A nanobody against an Anaphase-promoting complex subunit 4 WD40 domain-containing protein

The target sequence: MAVCGSGTQLQAADRTIKVWRAHDGVLCRTLQGHGHWVNTMALSTDYALRTGAFEPAEATVNAQDLQGSLQELKERALSRYNLVRGQGPERLVSGSDDFTLFLWSPAEDKKPLARMTGHQALINQVLFSPDSRIVASASFDKSIKLWDGRTGRYLASLRGHVAAVYQIAWSADSRLLVSGTSDSTLKVWDVKAQKLTTDLPGHADEVYAVDWSPDGQRVASGGKDKCLRMSLIKEFGACPPEMKMRTNFIFY

The starting nanobody, numbered sequentially along its chain: QVQLVESGGGLVQAGGSLRLSCAASGSVTDRNTMGWYRQAPGKERELVAAITSGGVTRYADSVKGRFTISRDNAKNTVYLQMNSLKPEDTAVYYCNFIQRPPGRPPPPATEYWGKGTPVTVSS

Predicted starting complex, target first:
Amino acid sequence: MAVCGSGTQLQAADRTIKVWRAHDGVLCRTLQGHGHWVNTMALSTDYALRTGAFEPAEATVNAQDLQGSLQELKERALSRYNLVRGQGPERLVSGSDDFTLFLWSPAEDKKPLARMTGHQALINQVLFSPDSRIVASASFDKSIKLWDGRTGRYLASLRGHVAAVYQIAWSADSRLLVSGTSDSTLKVWDVKAQKLTTDLPGHADEVYAVDWSPDGQRVASGGKDKCLRMSLIKEFGACPPEMKMRTNFIFY
Amino acid sequence: QVQLVESGGGLVQAGGSLRLSCAASGSVTDRNTMGWYRQAPGKERELVAAITSGGVTRYADSVKGRFTISRDNAKNTVYLQMNSLKPEDTAVYYCNFIQRPPGRPPPPATEYWGKGTPVTVSS
Repeated sequence: MAVCGSGTQLQAADRTIKVWRAHDGVLCRTLQGHGHWVNTMALSTDYALRTGAFEPAEATVNAQDLQGSLQELKERALSRYNLVRGQGPERLVSGSDDFTLFLWSPAEDKKPLARMTGHQALINQVLFSPDSRIVASASFDKSIKLWDGRTGRYLASLRGHVAAVYQIAWSADSRLLVSGTSDSTLKVWDVKAQKLTTDLPGHADEVYAVDWSPDGQRVASGGKDKCLRMSLIKEFGACPPEMKMRTNFIFY
Repeated sequence: QVQLVESGGGLVQAGGSLRLSCAASGSVTDRNTMGWYRQAPGKERELVAAITSGGVTRYADSVKGRFTISRDNAKNTVYLQMNSLKPEDTAVYYCNFIQRPPGRPPPPATEYWGKGTPVTVSS
């Protein structure tokens, strides 16, 4: 039985991903293939599920234009979800300490759609772009790789970091990636051009987490130095001084 | 907190064999990957071979069929058997050890490198 987004949950185990029916907790299937621990996974619809009825560009729109009934908000959220999912089932990408990624259709089949190889070290993070067209993967091999989100075919490598890439984040328009590394640096990449566009001010220690503001003008980052930084990408130039935090950094 | 001790390098004639070993000691967890990278003068460090604690191996295309990676989990030691050596295999070979501490979600992995062992293959 195909269950798309409703009534199923995904759980990464040592080397497998378990698919559960959420309503009653019954195990539907187990996705096998990774030769080591699964570190990271992402759904093609993750961004739409996280943002619901609200698009990032609406942060610049009159707030009264966003005041719909609960029913209208639910309908908008469903429409955005279906647009990103498209005509087929949801896709899942997984990344592992075995240096590989797999692309799956977990609601339909236990067999993978693709085995995605090429990284020379373990995978720290995988993400679909918000529009689900591209998968990005971050690795200890100092590279970010880009893959076709439907087929898993290799597209490109983003090189320039001199240390392990711990985390990446997509801009809301699916055009830019930001990356943080174990050498405390941050880089912004133009995905279409496959080139570095900006070096951001770094941290005093490893950068564990990065994300974009909804409008794409700022990048938040945090790391082992217990600092939260906000970096402006465009016309404003240098970022304000970082604010220290005792815990994980705050998004957006 | 993890120390790596490499051995087995040296000078060998083309067509010969060498066996590298690297022992990890200290705070070793069961979620780790061990491997060998090499760096020739003027070139970037590149993966030669890696093996997970679960036994999954990967090889660079340039060494497939000639090199074999293996490990002894009880000793936390990785071995690289290098057969049919060529002059282009000349490099400093570095032991690499990456592990994740226990926990959920998995904490960031930590990476350790050996000091390197030179391998010279003469023609």

All structures and outcomes here are computed, with effects on binding inferred from predicted complexes rather than measured.

1. We begin with two mutations in the nanobody, threonine in place of Ser53 in CDR2 and glutamate in place of Ile98 in CDR3. The variant ranks worse than the start. Neither design settles reliably on the target, so no contacts explain the difference, and we cannot blame either mutation alone. The starting sequence remains our template, the best design so far.

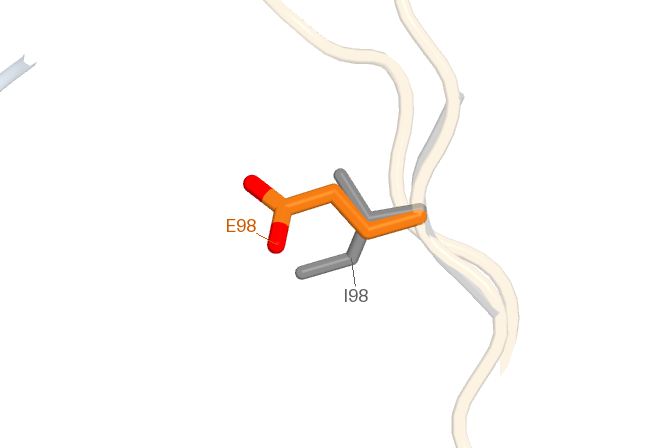
Glutamate in place of Ile98, with the old binder laid onto the new pose and no target residue near enough to draw; close-ups show old side chains in gray, new ones in orange and target residues in blue. These views use one predicted model apiece and draw its polar contacts as dashes; the description keeps to bonds found in a majority of the models.

2. Next come phenylalanine in place of Thr52 in CDR2 and arginine in place of Pro107 in CDR3. Together they are predicted to boost binding. A credible pose now emerges, with Phe52 against the target's His36, Asp98 and Phe99, while Arg107 finds no consistent partner. An aromatic ring plausibly suits those neighboring rings, but this variant cannot separate the two mutations. Both enter the template.

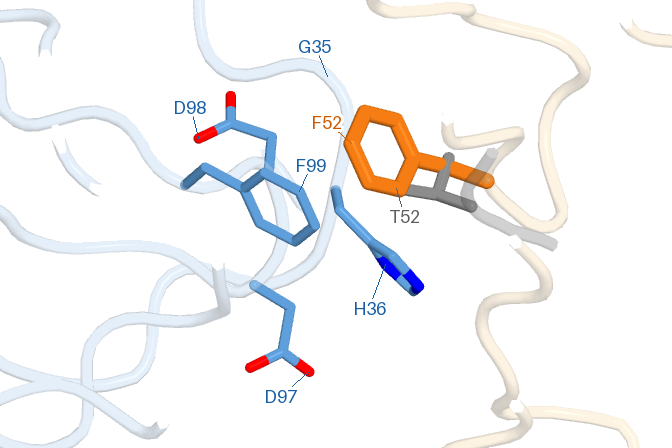
Phenylalanine in place of Thr52, with target residues Gly35, His36, Asp97, Asp98 and Phe99.

3. With glutamate in place of Ser53, the ranking is essentially unchanged. Serine only grazes the target's Arg15 and His36, and glutamate does the same, forming no salt bridge despite the nearby positive charge. We keep serine.

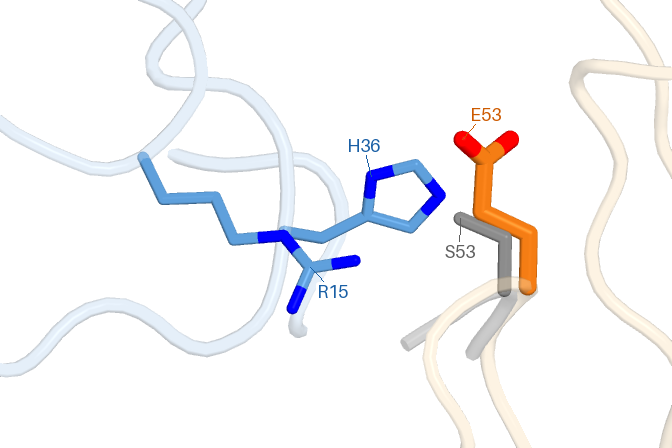
Glutamate in place of Ser53, with target residues Arg15 and His36.

4. Lysine in place of Arg100, in CDR3, ranks far worse. The arginine lies against the target's Asp97 and forms a salt bridge with it; with lysine, the nanobody no longer has a dependable pose. Both residues are positive, so the site probably needs arginine's reach and its flat guanidinium group, which can donate several hydrogen bonds at once. Arg100 stays.

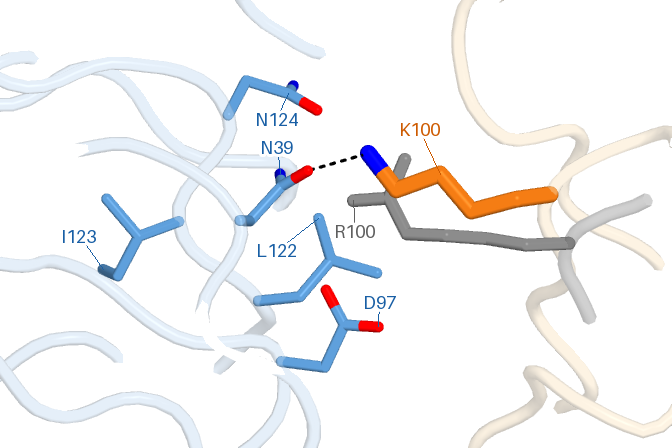
Lysine in place of Arg100, with target residues Asn39, Asp97, Leu122, Ile123 and Asn124.

5. Further along CDR3, leucine in place of Arg104 makes no real difference to predicted binding. Arginine's hydrogen bond to the backbone of the target's Ala13 gives way to a glancing contact with Ala12. That bond seems to contribute little, and the template is unchanged.

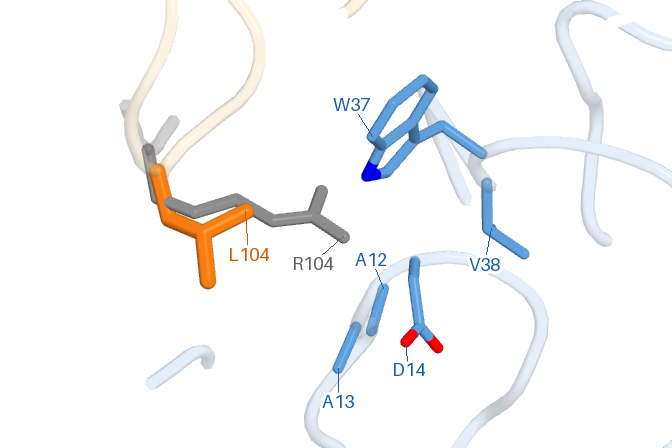
Leucine in place of Arg104, with target residues Ala12, Ala13, Asp14, Trp37 and Val38.

6. Now we put methionine in place of Ile98, and the variant ranks better. Isoleucine touches only Leu122 on the target, whereas methionine reaches Phe99 and Phe140 as well. Its longer, unbranched chain presumably fits this hydrophobic patch more fully. Met98 joins the template.

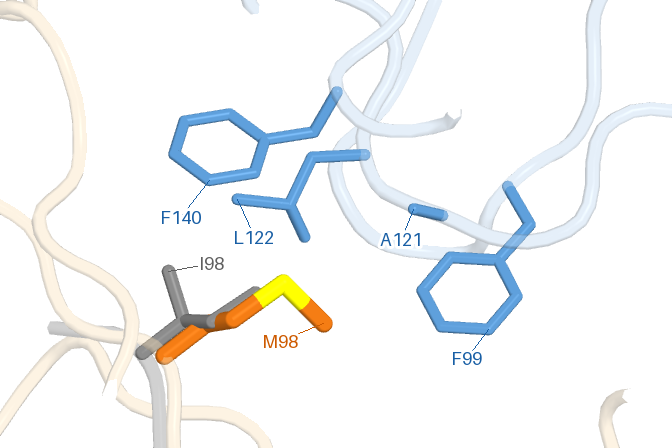
Methionine in place of Ile98, with target residues Phe99, Ala121, Leu122 and Phe140.

7. Methionine in place of Arg58, in CDR2, is predicted to boost binding. Both side chains rest against the target's Phe99, but methionine gives up a hydrogen bond to the backbone of His119. Meanwhile, the nanobody's Arg104 gains one to the backbone of the target's Val38. An uncharged chain may be easier to bury beside Phe99, although the distant change could also contribute. We carry Met58 forward.

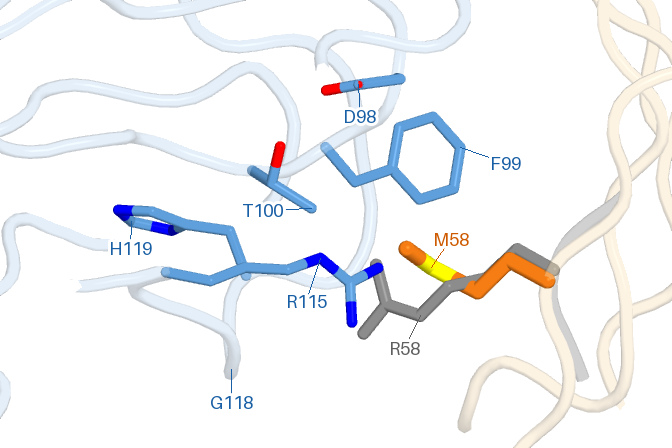
Methionine in place of Arg58, with target residues Asp98, Phe99, Thr100, Arg115, Gly118 and His119.

8. Also in CDR2, proline in place of Ala50 ranks worse. Either residue touches the target's Phe99, so the contacts do not explain the drop. Proline restricts the backbone and lacks an amide hydrogen, which might disturb the nanobody's strand here. Alanine is retained.

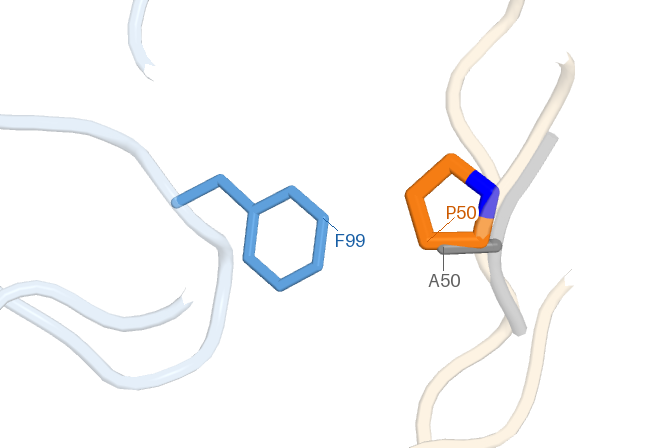
Proline in place of Ala50, with target residue Phe99.

9. Aspartate in place of Ser53 leaves the ranking about level. In this template, serine's backbone hydrogen-bonds to the target's Arg15; aspartate instead forms a salt bridge with Arg15 and leans on His36. Elsewhere, the nanobody's Pro108 picks up the target's Tyr208, and Arg104 loses its bond to Val38. Gains and losses may cancel, and serine stays.

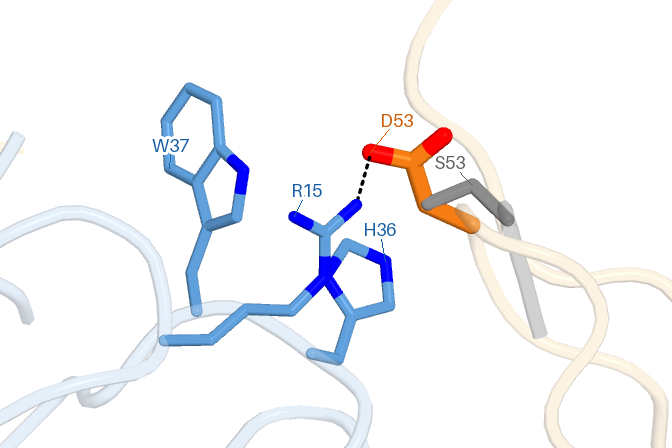
Aspartate in place of Ser53, with target residues Arg15, His36 and Trp37.

10. The variant with methionine in place of Arg104 is predicted to diminish binding. It trades the hydrogen bond to the target's Val38 backbone for contact with Trp37. Arginine may matter more now than when we tried leucine in an earlier template. However, variant 9 loses the same bond without falling behind, so that loss is an incomplete explanation. We keep Arg104.

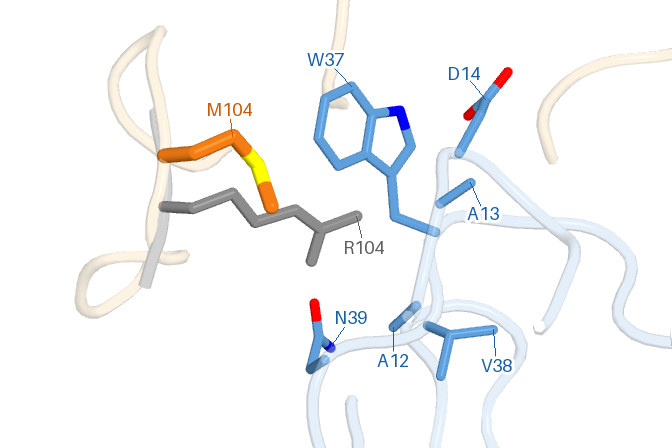
Methionine in place of Arg104, with target residues Ala12, Ala13, Asp14, Trp37, Val38 and Asn39.

11. Threonine in place of Phe52 restores the starting residue, and it ranks worse. Phenylalanine covers the target's His36, Asp97, Asp98 and Phe99; threonine keeps only His36 and Asp98, adding a hydrogen bond to the backbone of Gly35. Elsewhere, Met58 meets the target's Asp98, Arg100 bonds to its Asn39, and Arg104 switches from its Val38 backbone to Ala12. This single mutation shows that Phe52 helps in its own right, probably through the ring's broad surface, and it remains in the template.

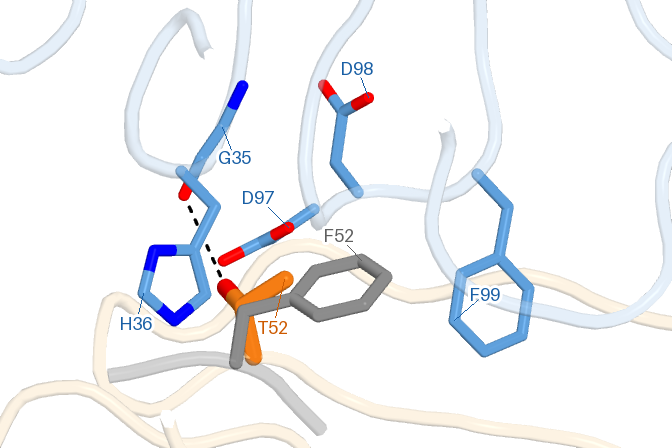
Threonine in place of Phe52, with target residues Gly35, His36, Asp97, Asp98 and Phe99.

12. In CDR1, leucine in place of Arg31 is predicted to diminish binding. Both residues lie against the target's Trp37, so the contacts alone give no reason. One possibility is a cation–π attraction between arginine and the indole ring, which leucine cannot supply. Arg31 is kept.

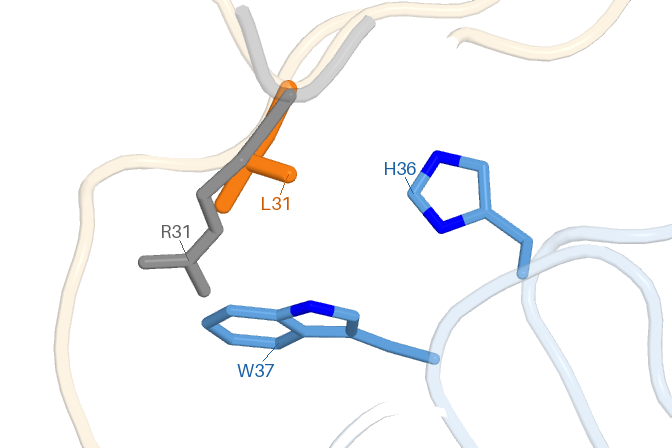
Leucine in place of Arg31, with target residues His36 and Trp37.

13. Back in CDR3, isoleucine in place of Pro108 ranks about the same. Proline touches the target's Tyr166 and isoleucine its Tyr208, while Arg104 again loses the bond to Val38. Exchanging one tyrosine contact for another appears to be an even trade, and the template stands.

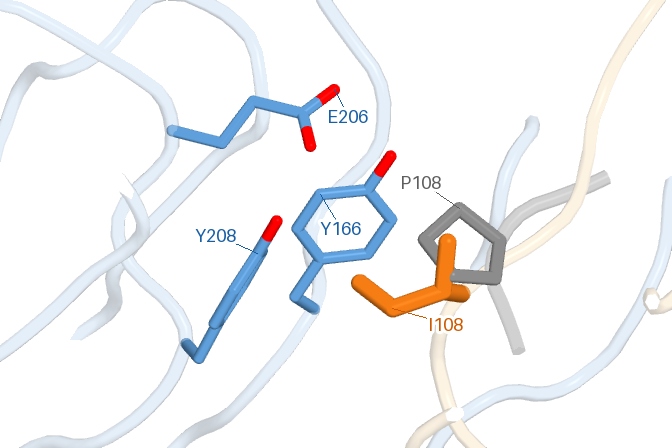
Isoleucine in place of Pro108, with target residues Tyr166, Glu206 and Tyr208.

14. With tyrosine in place of Pro108, the variant ranks better. Tyrosine makes no lasting contact with the target, but the pose shifts. The nanobody's Arg107 now meets Tyr166, proline's former partner, and Arg100 gains contact with the target's Trp37 and a hydrogen bond to Asn39, while packing less against Asp97. Met98 leaves the target's Phe99, and the backbone of the nanobody's Asn32 loses a hydrogen bond to His36. The benefit looks indirect, perhaps from a reshaped CDR3. Tyr108 goes into the template.

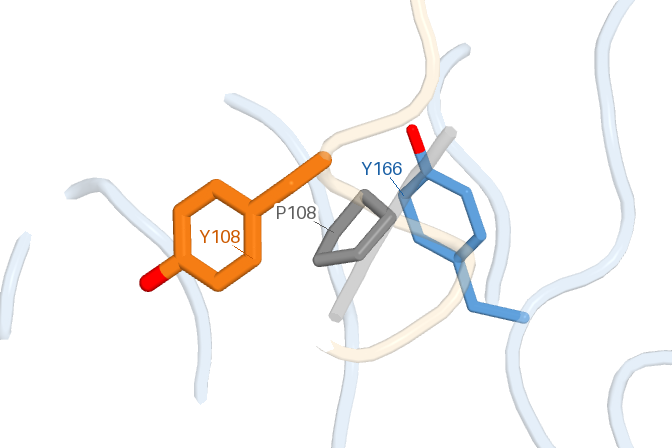
Tyrosine in place of Pro108, with target residue Tyr166.

15. Isoleucine in place of Phe52 ranks worse. Like threonine, it holds the target's His36 and Asp98 but misses Phe99, and a new contact between Met58 and Asp98 does not compensate. Hydrophobicity alone seems insufficient, since both smaller, branched residues lack the ring's reach. Phe52 stays.

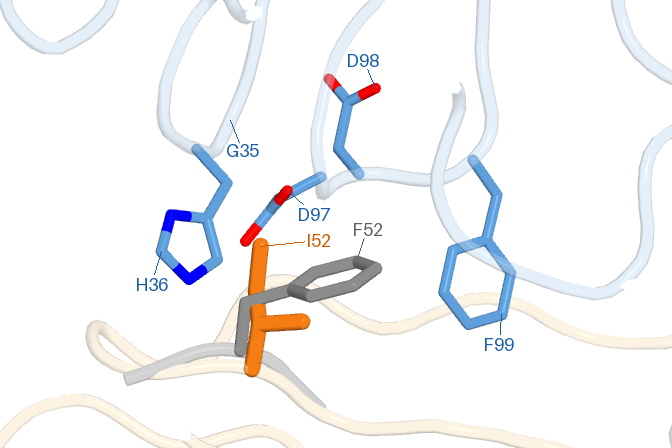
Isoleucine in place of Phe52, with target residues Gly35, His36, Asp97, Asp98 and Phe99.

The best design overall is variant 14, carrying Phe52, Met58, Met98, Arg107 and Tyr108. It ranks far better than the start, though its predicted interface is only moderately confident.

Its sequence: QVQLVESGGGLVQAGGSLRLSCAASGSVTDRNTMGWYRQAPGKERELVAAIFSGGVTMYADSVKGRFTISRDNAKNTVYLQMNSLKPEDTAVYYCNFMQRPPGRPPRYATEYWGKGTPVTVSS

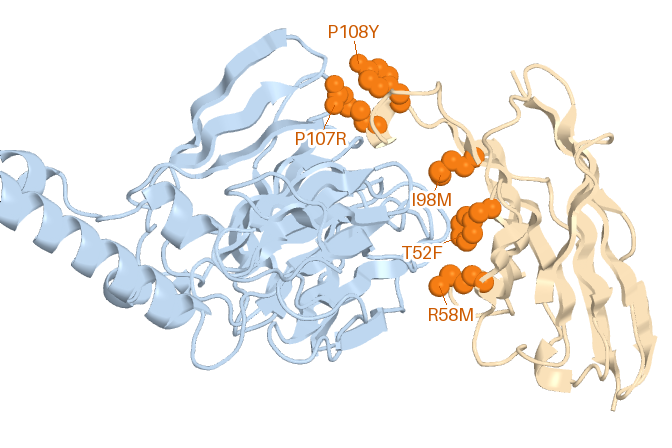
The whole final complex, with the target in pale blue, the nanobody in pale orange and side chains that differ from the start as orange spheres.

So what does this target want? The predictions favor covering its Phe99 with nonpolar side chains: an aromatic ring at nanobody position 52, which also reaches His36 and Asp98, methionine at 58 and a small alanine at 50. Framework Leu47 joins that cluster, and both it and the nanobody's Tyr37 hydrogen-bond with the target's Gln120, though neither is varied here. The neighboring Leu122 and Phe140 on the target favor a long, flexible hydrophobic residue at position 98.

Among charged residues, the strongest predicted preference is arginine at position 100, which pairs with the target's Asp97, bonds to Asn39 and lies against Trp37. Arginine is also favored over leucine at 31, despite the like charge of the target's nearby Arg15. In CDR3, Arg107 rests against the target's Tyr166 and Tyr208, though its contribution is never isolated, and tyrosine at 108 appears to help through the pose it brings.

The predictions argue against lysine at 100 above all, and also against smaller branched residues at 52, proline at 50 and methionine at 104. An acidic side chain at 53 brings no predicted gain, even when it forms a salt bridge.